A glutamate sits on a helix of the HicB family antitoxin, a type II toxin-antitoxin protein from Pseudomonadota and our target. It lies midway along an acidic stripe, beside a sheet with exposed valines.

Here is the target: MNTFEYAVALTPDEEGGFVVTCRDLPQLVTQGEDVADALREAADAMDEVFAAYMKGRLSFPIPSRVRAGEYPVSPPAETVAKAALYVAMREADISNVQLAARLGVDEKEVRRLLDPHYASKLPRIAQAVAALGKRLVISLDAATLESAKPPVSKARRVVRV

And our starting design, an 84-residue minibinder: MKLKFDKVEIKELKQLGENYYELIMRVKSGDNIFRVIVRYKIIGKKKGKTKEELIMLEYDPDIDPIDAFKQFRKLARKKIKELQ

Structure prediction before any mutation:
């Protein structure tokens, strides 16, 4: 199961703030003025990286464990839902045309569901996932900024709905 | 590793808000092509301070990402000045 939550590292920059890198997503490099800003920028940058992965038909890496000093980050929730649809299509070996036929829509509609730069309604994404014999599971966790302090707890908890 | 910027092409310049812009560049360095997204805010009245958000989207596993980031940050700052 891919949570689409990836560990990022913050490296102090000689000009102040932090450079953000991600071991599992090497193309993700960004920056922030402080820890909170860096994590927000990381989430925004992941949105672009996810778009590139889906457009390039790449396989999403399995997230590595968060090491001491690293922070868990995910892109916006809508992007996670689109990535879940993308993974479900790959697992079913279903093309955009084939999914469009199952949904009774134009192939362009499916391309939009897989594009993080297009706004899509969650029920629409869920309907597409259901057509592939899957269902979206939504989990609740503490905000990354709140959990971005040096780790004092053992493991994150994921609450399934 | 020191990158040579063989070709720098502006693909998009878009205003996101008041004094806030997104610049997308395609950068050729040898056999590598990088997609560099820079979001910046003009803080001063003239060519004042900018805040940059740099995202590299084209992958090259042979380049240290922090070293690459610093070189692309310098390039982005130069290009932003030219656009003002």
């Amino acid at each position: 199961m891919n949570t689409f939550e990836y560990a990022v590292a913050l490296t102090p920059d000689e000009e102040g703030g932090f450079v953000v890198t991600c071991r599992d997503l090497p193309q993700l490099v960004t920056q922030g003025e402080d820890v909170a800003d860096a994590l927000r920028e990381a989430a925004d940058a992941m949105d672009e990286v996810f778009a590139a992965y889906m457009k390039g038909r790449l396989s999403f890496p399995i997230p590595s464990r968060v090491r001491a000093g690293e922070y868990p980050v995910s892109p916006p929730a809508e992007t996670v839902a689109k990535a879940a649809l993308y993974v479900a299509m790959r697992e079913a070996d279903i093309s955009n045309v084939q999914l469009a036929a199952r949904l009774g829509v134009d192939e362009k509609e499916v391309r939009r569901l897989l594009d993080p730069h297009y706004a899509s309604k969650l029920p629409r994404i869920a309907q597409a996932v259901a057509a592939l014999g899957k269902r979206l599971v939504i989990s609740l966790d503490a905000a990354t900024l709140e959990s971005a302090k040096p780790p004092v707890s053992k493991a994150r908890r994921v609450v399934r709905v | 590793m020191k990158l040579k910027f063989d070709k720098v092409e502006i693909k998009e310049l878009k205003q996101l808000g008041e004094n806030y812009y997104e610049l997308i560049m395609r950068v050729k360095s040898g056999d590598n092509i990088f997609r560099v997204i820079v979001r910046y805010k003009i803080i001063g009245k003239k060519k004042g301070k900018t805040k940059e958000e740099l995202i590299m989207l084209e992958y090259d596993p042979d380049i240290d990402p922090i070293d690459a980031f610093k070189q692309f940050r310098k390039l982005a700052r130069k290009k932003i000045k030219e656009l003002q």

That glutamate is the target's Glu41, flanked by Asp37, Asp44 and Glu48. Every structure and binding effect we discuss is predicted by computation, not measured. We build each mutant on the running best, initially the starting design, and compare the two.

## Mutant 1: L54N+I55M

With L54N+I55M, on the binder's fourth strand, predicted affinity is essentially unchanged. Position 54 stays in light contact. Ile55 rests against target Ala45 and Glu48, whereas methionine, in a shifted pose, only grazes target Gln27 and Val29. New contacts elsewhere may compensate. We keep the starting design.

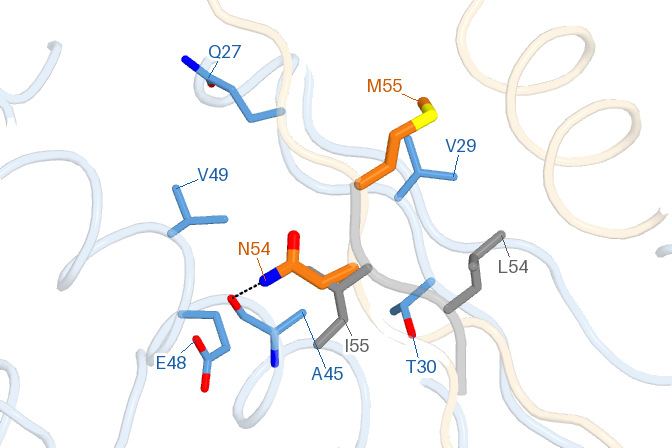
L54N+I55M near target Val29, Thr30, Ala45 and Glu48, with old side chains gray, new ones orange and target residues blue. In every panel, a dashed line is a polar contact in that particular model; the text follows the consensus of the predictions, so the two can differ.

## Mutant 2: M56H+F69L

For M56H+F69L, predicted affinity is far lower. Met56, on the fourth strand, touches target Val29, while Phe69, on the binder's helix, covers target Val19, Val29, Thr30 and Gln31. The mutant cannot be placed reliably. Poorer hydrophobic cover is plausible, but either mutation could be responsible.

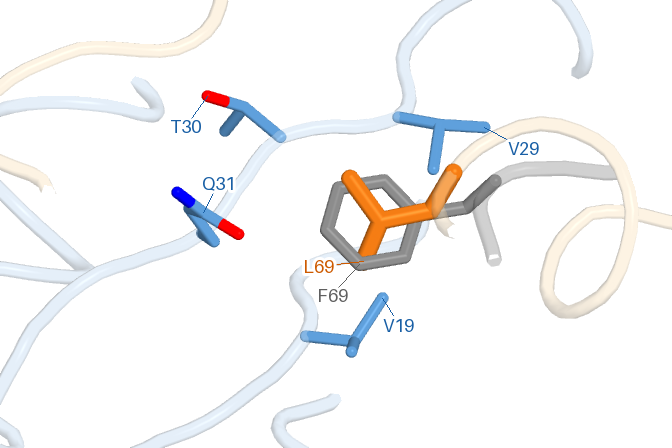
F69L, overlaid on the earlier pose, by target Val19, Val29, Thr30 and Gln31.

## Mutant 3: F69I+R77P

F69I+R77P makes predicted affinity much lower. It removes the same ring, along with Arg77's salt bridge to target Glu15, and proline may distort the binder's helix. The pose is uncertain, and we cannot separate these effects.

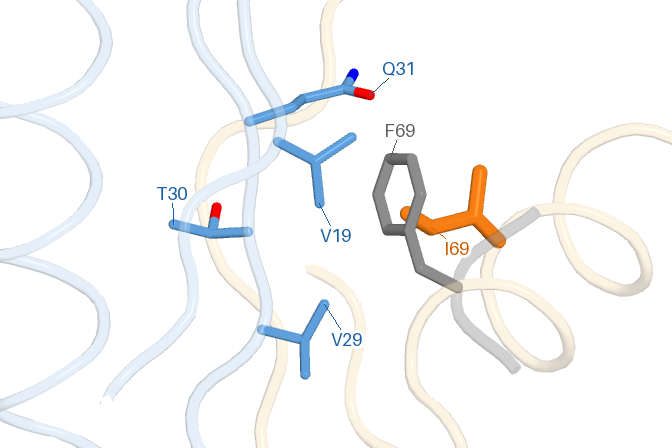
F69I, overlaid on the earlier pose, by target Val19, Val29, Thr30 and Gln31.

## Mutant 4: K41R+E53D

Next comes K41R+E53D, and predicted affinity is higher. Binder position 41, on the third strand, makes no lasting contact before or after. Glu53, on the fourth, crowds the like-charged target Glu41 and Asp44. The shorter aspartate stays near only the former and hydrogen-bonds to target Thr30. Reduced repulsion may help, though neither mutation is tested alone. This becomes the running best.

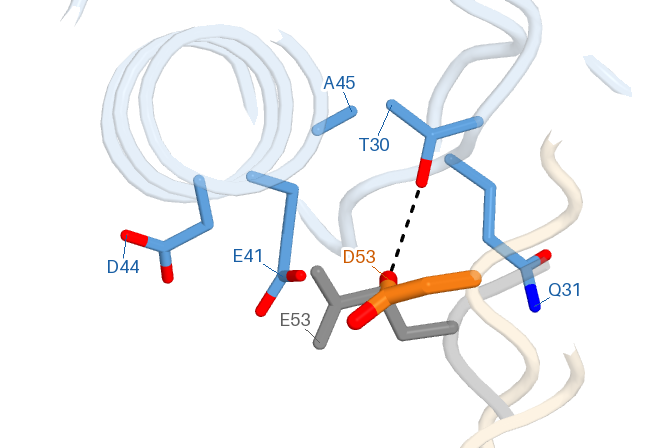
E53D among target Thr30, Glu41 and Asp44.

## Mutant 5: R39Y

With R39Y, predicted affinity is lower. Arg39, on the binder's third strand, forms a salt bridge with target Glu48. Tyrosine offers a hydrogen bond instead, and the pose moves. A neutral donor probably suits this acidic surface less well.

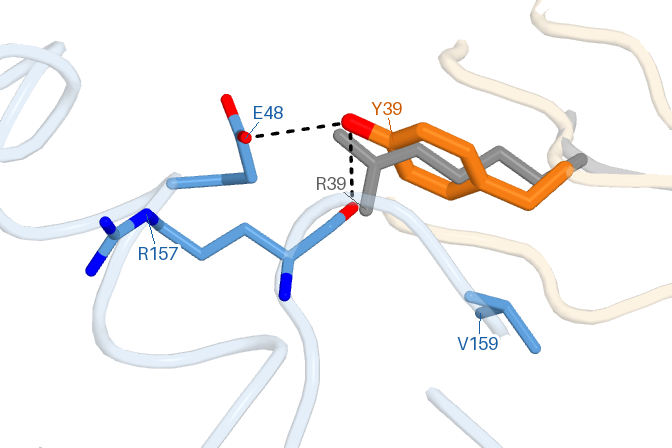
R39Y with target Glu48, Arg157 and Val159.

## Mutant 6: I66T

I66T gives far lower predicted affinity. In the running best, Ile66 reaches from the binder's helix to target Thr11 and Thr21. Threonine meets target Val19 instead, and the shifted binder's Pro65 leaves target Thr21. The smaller, more polar side chain seems to fill this spot poorly.

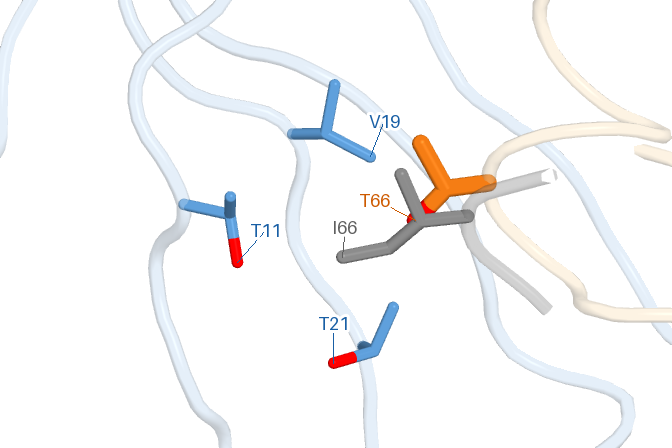
I66T beside target Thr11, Val19 and Thr21.

## Mutant 7: R73L

Take R73L: predicted affinity is much lower. Arg73, on the binder's helix, pairs with target Asp13 and Glu15. Leucine cannot form those salt bridges, which may be why no dependable pose emerges.

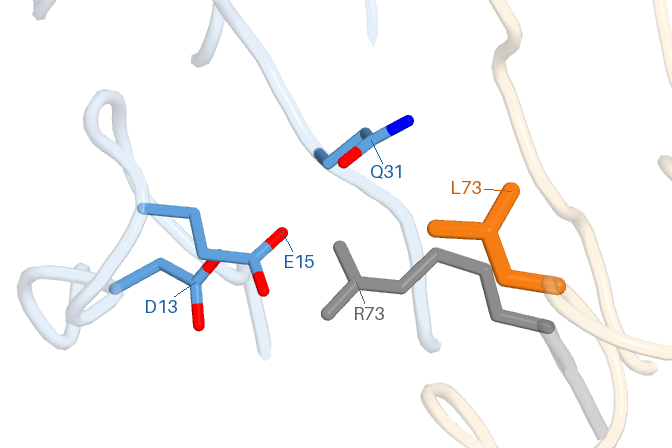
R73L with target Asp13, Glu15 and Gln31.

## Mutant 8: L57Y+R73K

For L57Y+R73K, predicted affinity is far lower, and the placement is uncertain. Leu57, on the fourth strand, only brushes target Gln27. Lysine keeps Arg73's charge but lacks the broad guanidinium group suited to spanning target Asp13 and Glu15. That may matter, but so may the tyrosine's bulk.

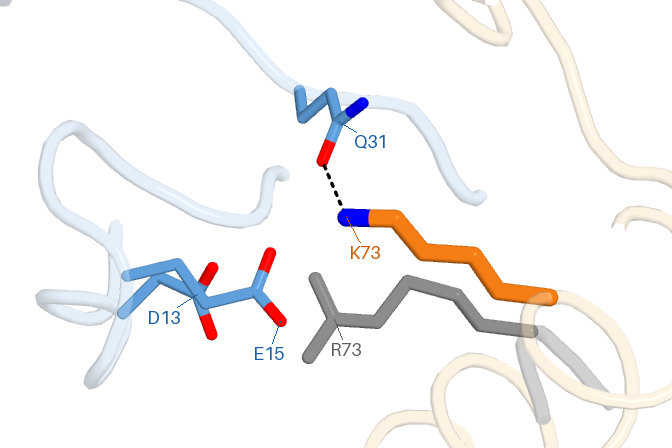
R73K with target Asp13, Glu15 and Gln31.

## Mutant 9: D53I+R77F

D53I+R77F leaves predicted affinity lower. In a shifted pose, Ile53 trades the hydrogen bond to target Thr30 for contact with target Glu41, Asp44 and Ala45. Phe77 loses arginine's salt bridge to target Glu15. Both put nonpolar groups in acidic surroundings, so either could be costly.

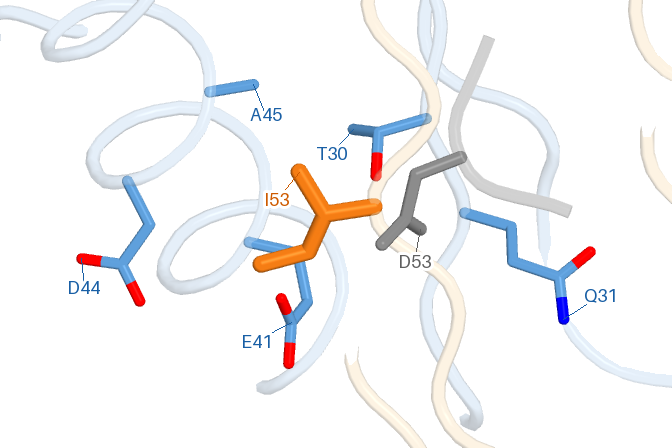
D53I among target Thr30, Glu41, Asp44 and Ala45.

## Mutant 10: D53R

With D53R, predicted affinity is far higher. Arginine keeps a hydrogen bond to target Thr30, lies against target Asp44 and Ala45, and forms salt bridges with target Glu41, Asp44 and Glu48. Turning repulsion into attraction is the likely explanation.

The pose also adjusts. Binder Arg41 now pairs with target Glu48, binder Lys46 with target Glu33, and binder Ile43 meets target Glu41. We carry this forward as the running best.

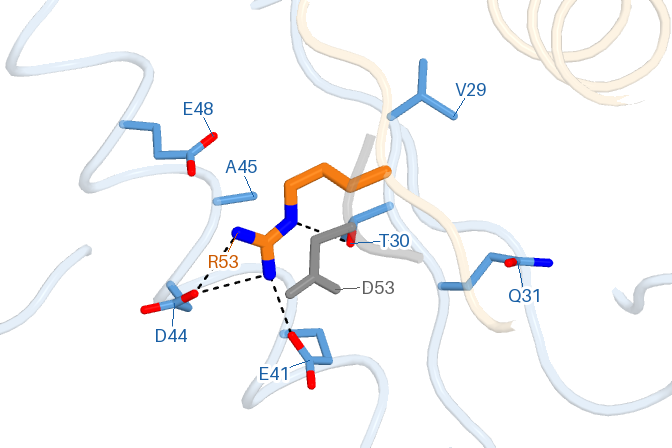
D53R among target Thr30, Glu41, Asp44 and Glu48.

## Mutant 11: M56G

M56G yields much lower predicted affinity. Met56 leans on target Gln27, and their backbones share a hydrogen bond, whereas glycine hardly reaches it. Glycine's flexibility probably loosens the strand pairing, so removing a side chain can cost a backbone contact too.

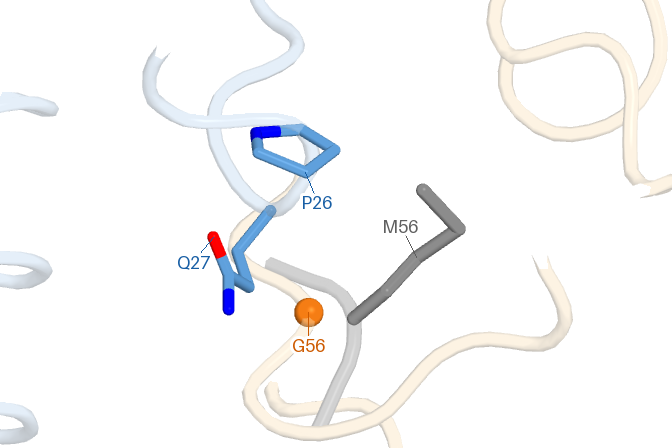
M56G beside target Pro26 and Gln27.

## Mutant 12: K51R+M56Q

For K51R+M56Q, predicted affinity is lower. Lys51, on the fourth strand, bridges target Asp37 and Glu41, but arginine pairs with target Glu33 in a shifted pose. Gln56 loses methionine's backbone bond and close fit to target Gln27. Either loss could explain the result.

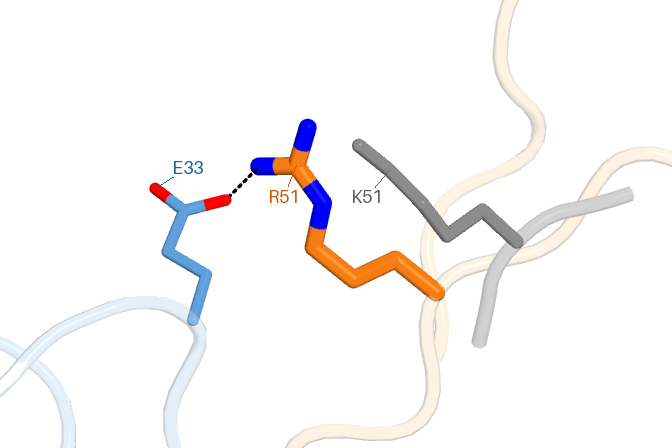
K51R near target Glu33, with the old binder overlaid on the new pose.

## Mutant 13: K46F+F69R

Now K46F+F69R: predicted affinity is far lower. Phe46, on the third strand, touches target Glu33 but cannot keep lysine's salt bridge. Arg69 still covers target Val19 and Val29, and adds a hydrogen bond to target Gln31. Placing a charge against valines may be costly, though the mutations are not separated.

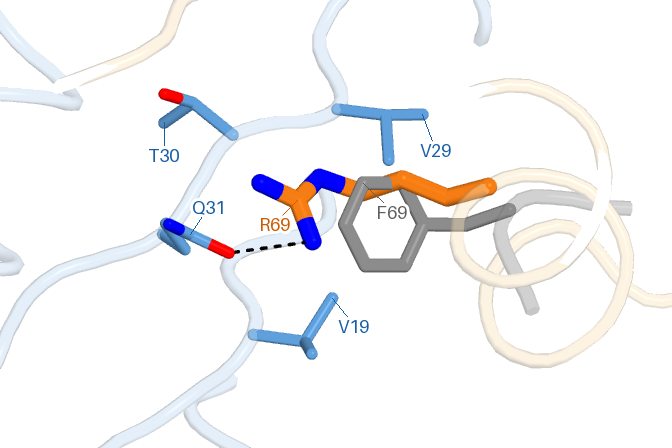
F69R over target Val19, Val29, Thr30 and Gln31.

## Mutant 14: I43Q+L54S

I43Q+L54S has lower predicted affinity. Gln43, on the third strand, gives up isoleucine's contact with target Glu41. Ser54 retains leucine's backbone hydrogen bond to target Val29. Lost packing or a less stable strand might be responsible, and salt bridges rearrange elsewhere too.

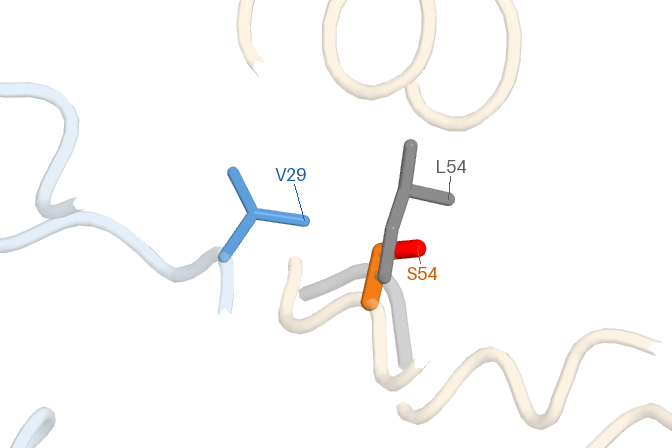
L54S beside target Val29.

## Mutant 15: M25L

With M25L, predicted affinity stays about the same. Neither side chain at this position, on the binder's second strand, keeps contact with the target. The running best remains mutant 10.

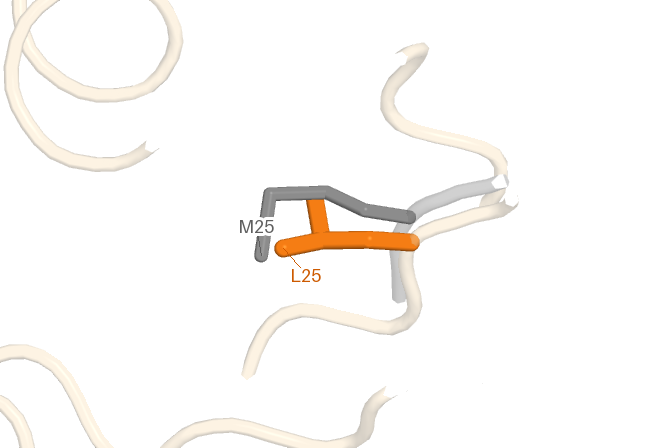
M25L, with no target residue near enough to draw.

## Mutant 16: M25L+T50Q

With M25L+T50Q, predicted affinity is higher. Since M25L alone is neutral, this points to T50Q, by itself or in combination. Yet threonine and glutamine, on the fourth strand, both merely skim target Gln31, so the contacts do not explain the gain. Both mutations enter the running best.

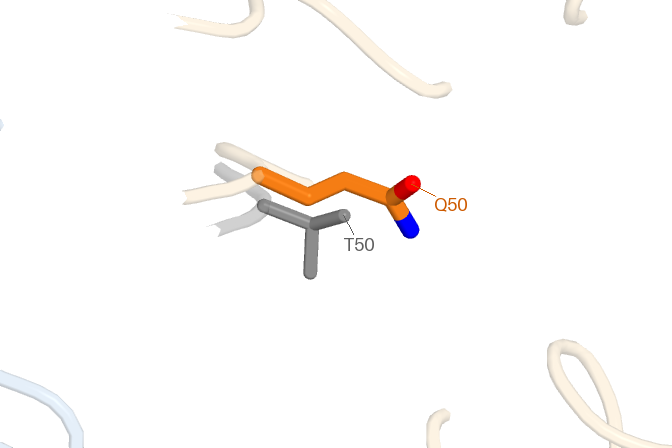
T50Q, with no target residue near enough to draw.

## Mutant 17: R73Y

R73Y makes predicted affinity far lower. Tyrosine loses the salt bridges to target Asp13 and Glu15 and finds no stable partner. Binder Glu52 and Arg53 also lose hydrogen bonds to target Gln31 and Thr30, respectively, suggesting that the disturbance spreads to the strand. We keep Arg73.

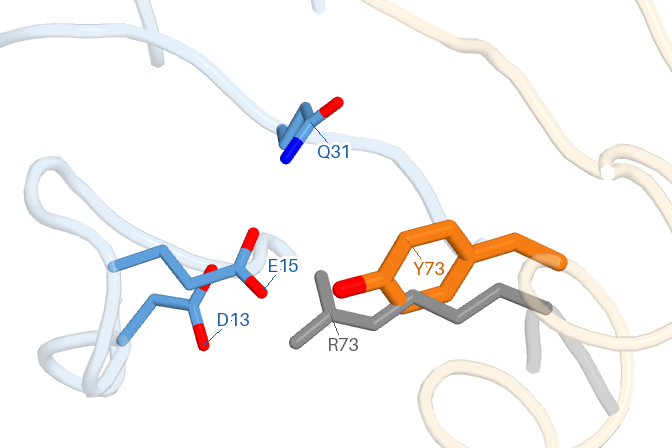
R73Y with target Asp13, Glu15 and Gln31.

## What this target wants

The overall best is mutant 16, which carries M25L+K41R+T50Q+E53R relative to the start. Its predicted affinity is far higher than the starting design's, and its interface is modelled with confidence.

Here is its sequence: MKLKFDKVEIKELKQLGENYYELILRVKSGDNIFRVIVRYRIIGKKKGKQKERLIMLEYDPDIDPIDAFKQFRKLARKKIKELQ

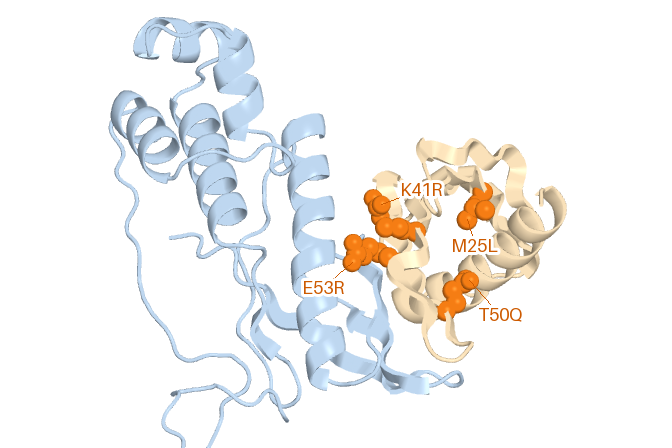
The final complex, with the target pale blue, the binder pale orange and side chains that differ from the start as orange spheres.

The predictions favor positive charge along the target's acidic helix, above all binder Arg53 facing target Glu41, Asp44 and Glu48, supported by binder Lys51 and Arg41. They also favor binder Arg73 against target Asp13 and Glu15, with binder Arg77 alongside.

Between these acidic patches, they favor hydrophobic side chains, binder Ile66 and Phe69, over target Val19, Thr21 and Val29. They also favor an intact fourth strand, with binder Glu52, Leu54 and Met56 pairing their backbones with target Gln31, Val29 and Gln27.

In the binder, they argue against an acid at position 53, an uncharged residue at 73, a small polar one at 66 and glycine at 56. Replacing Phe69 also looks risky, although that evidence comes only from double mutants.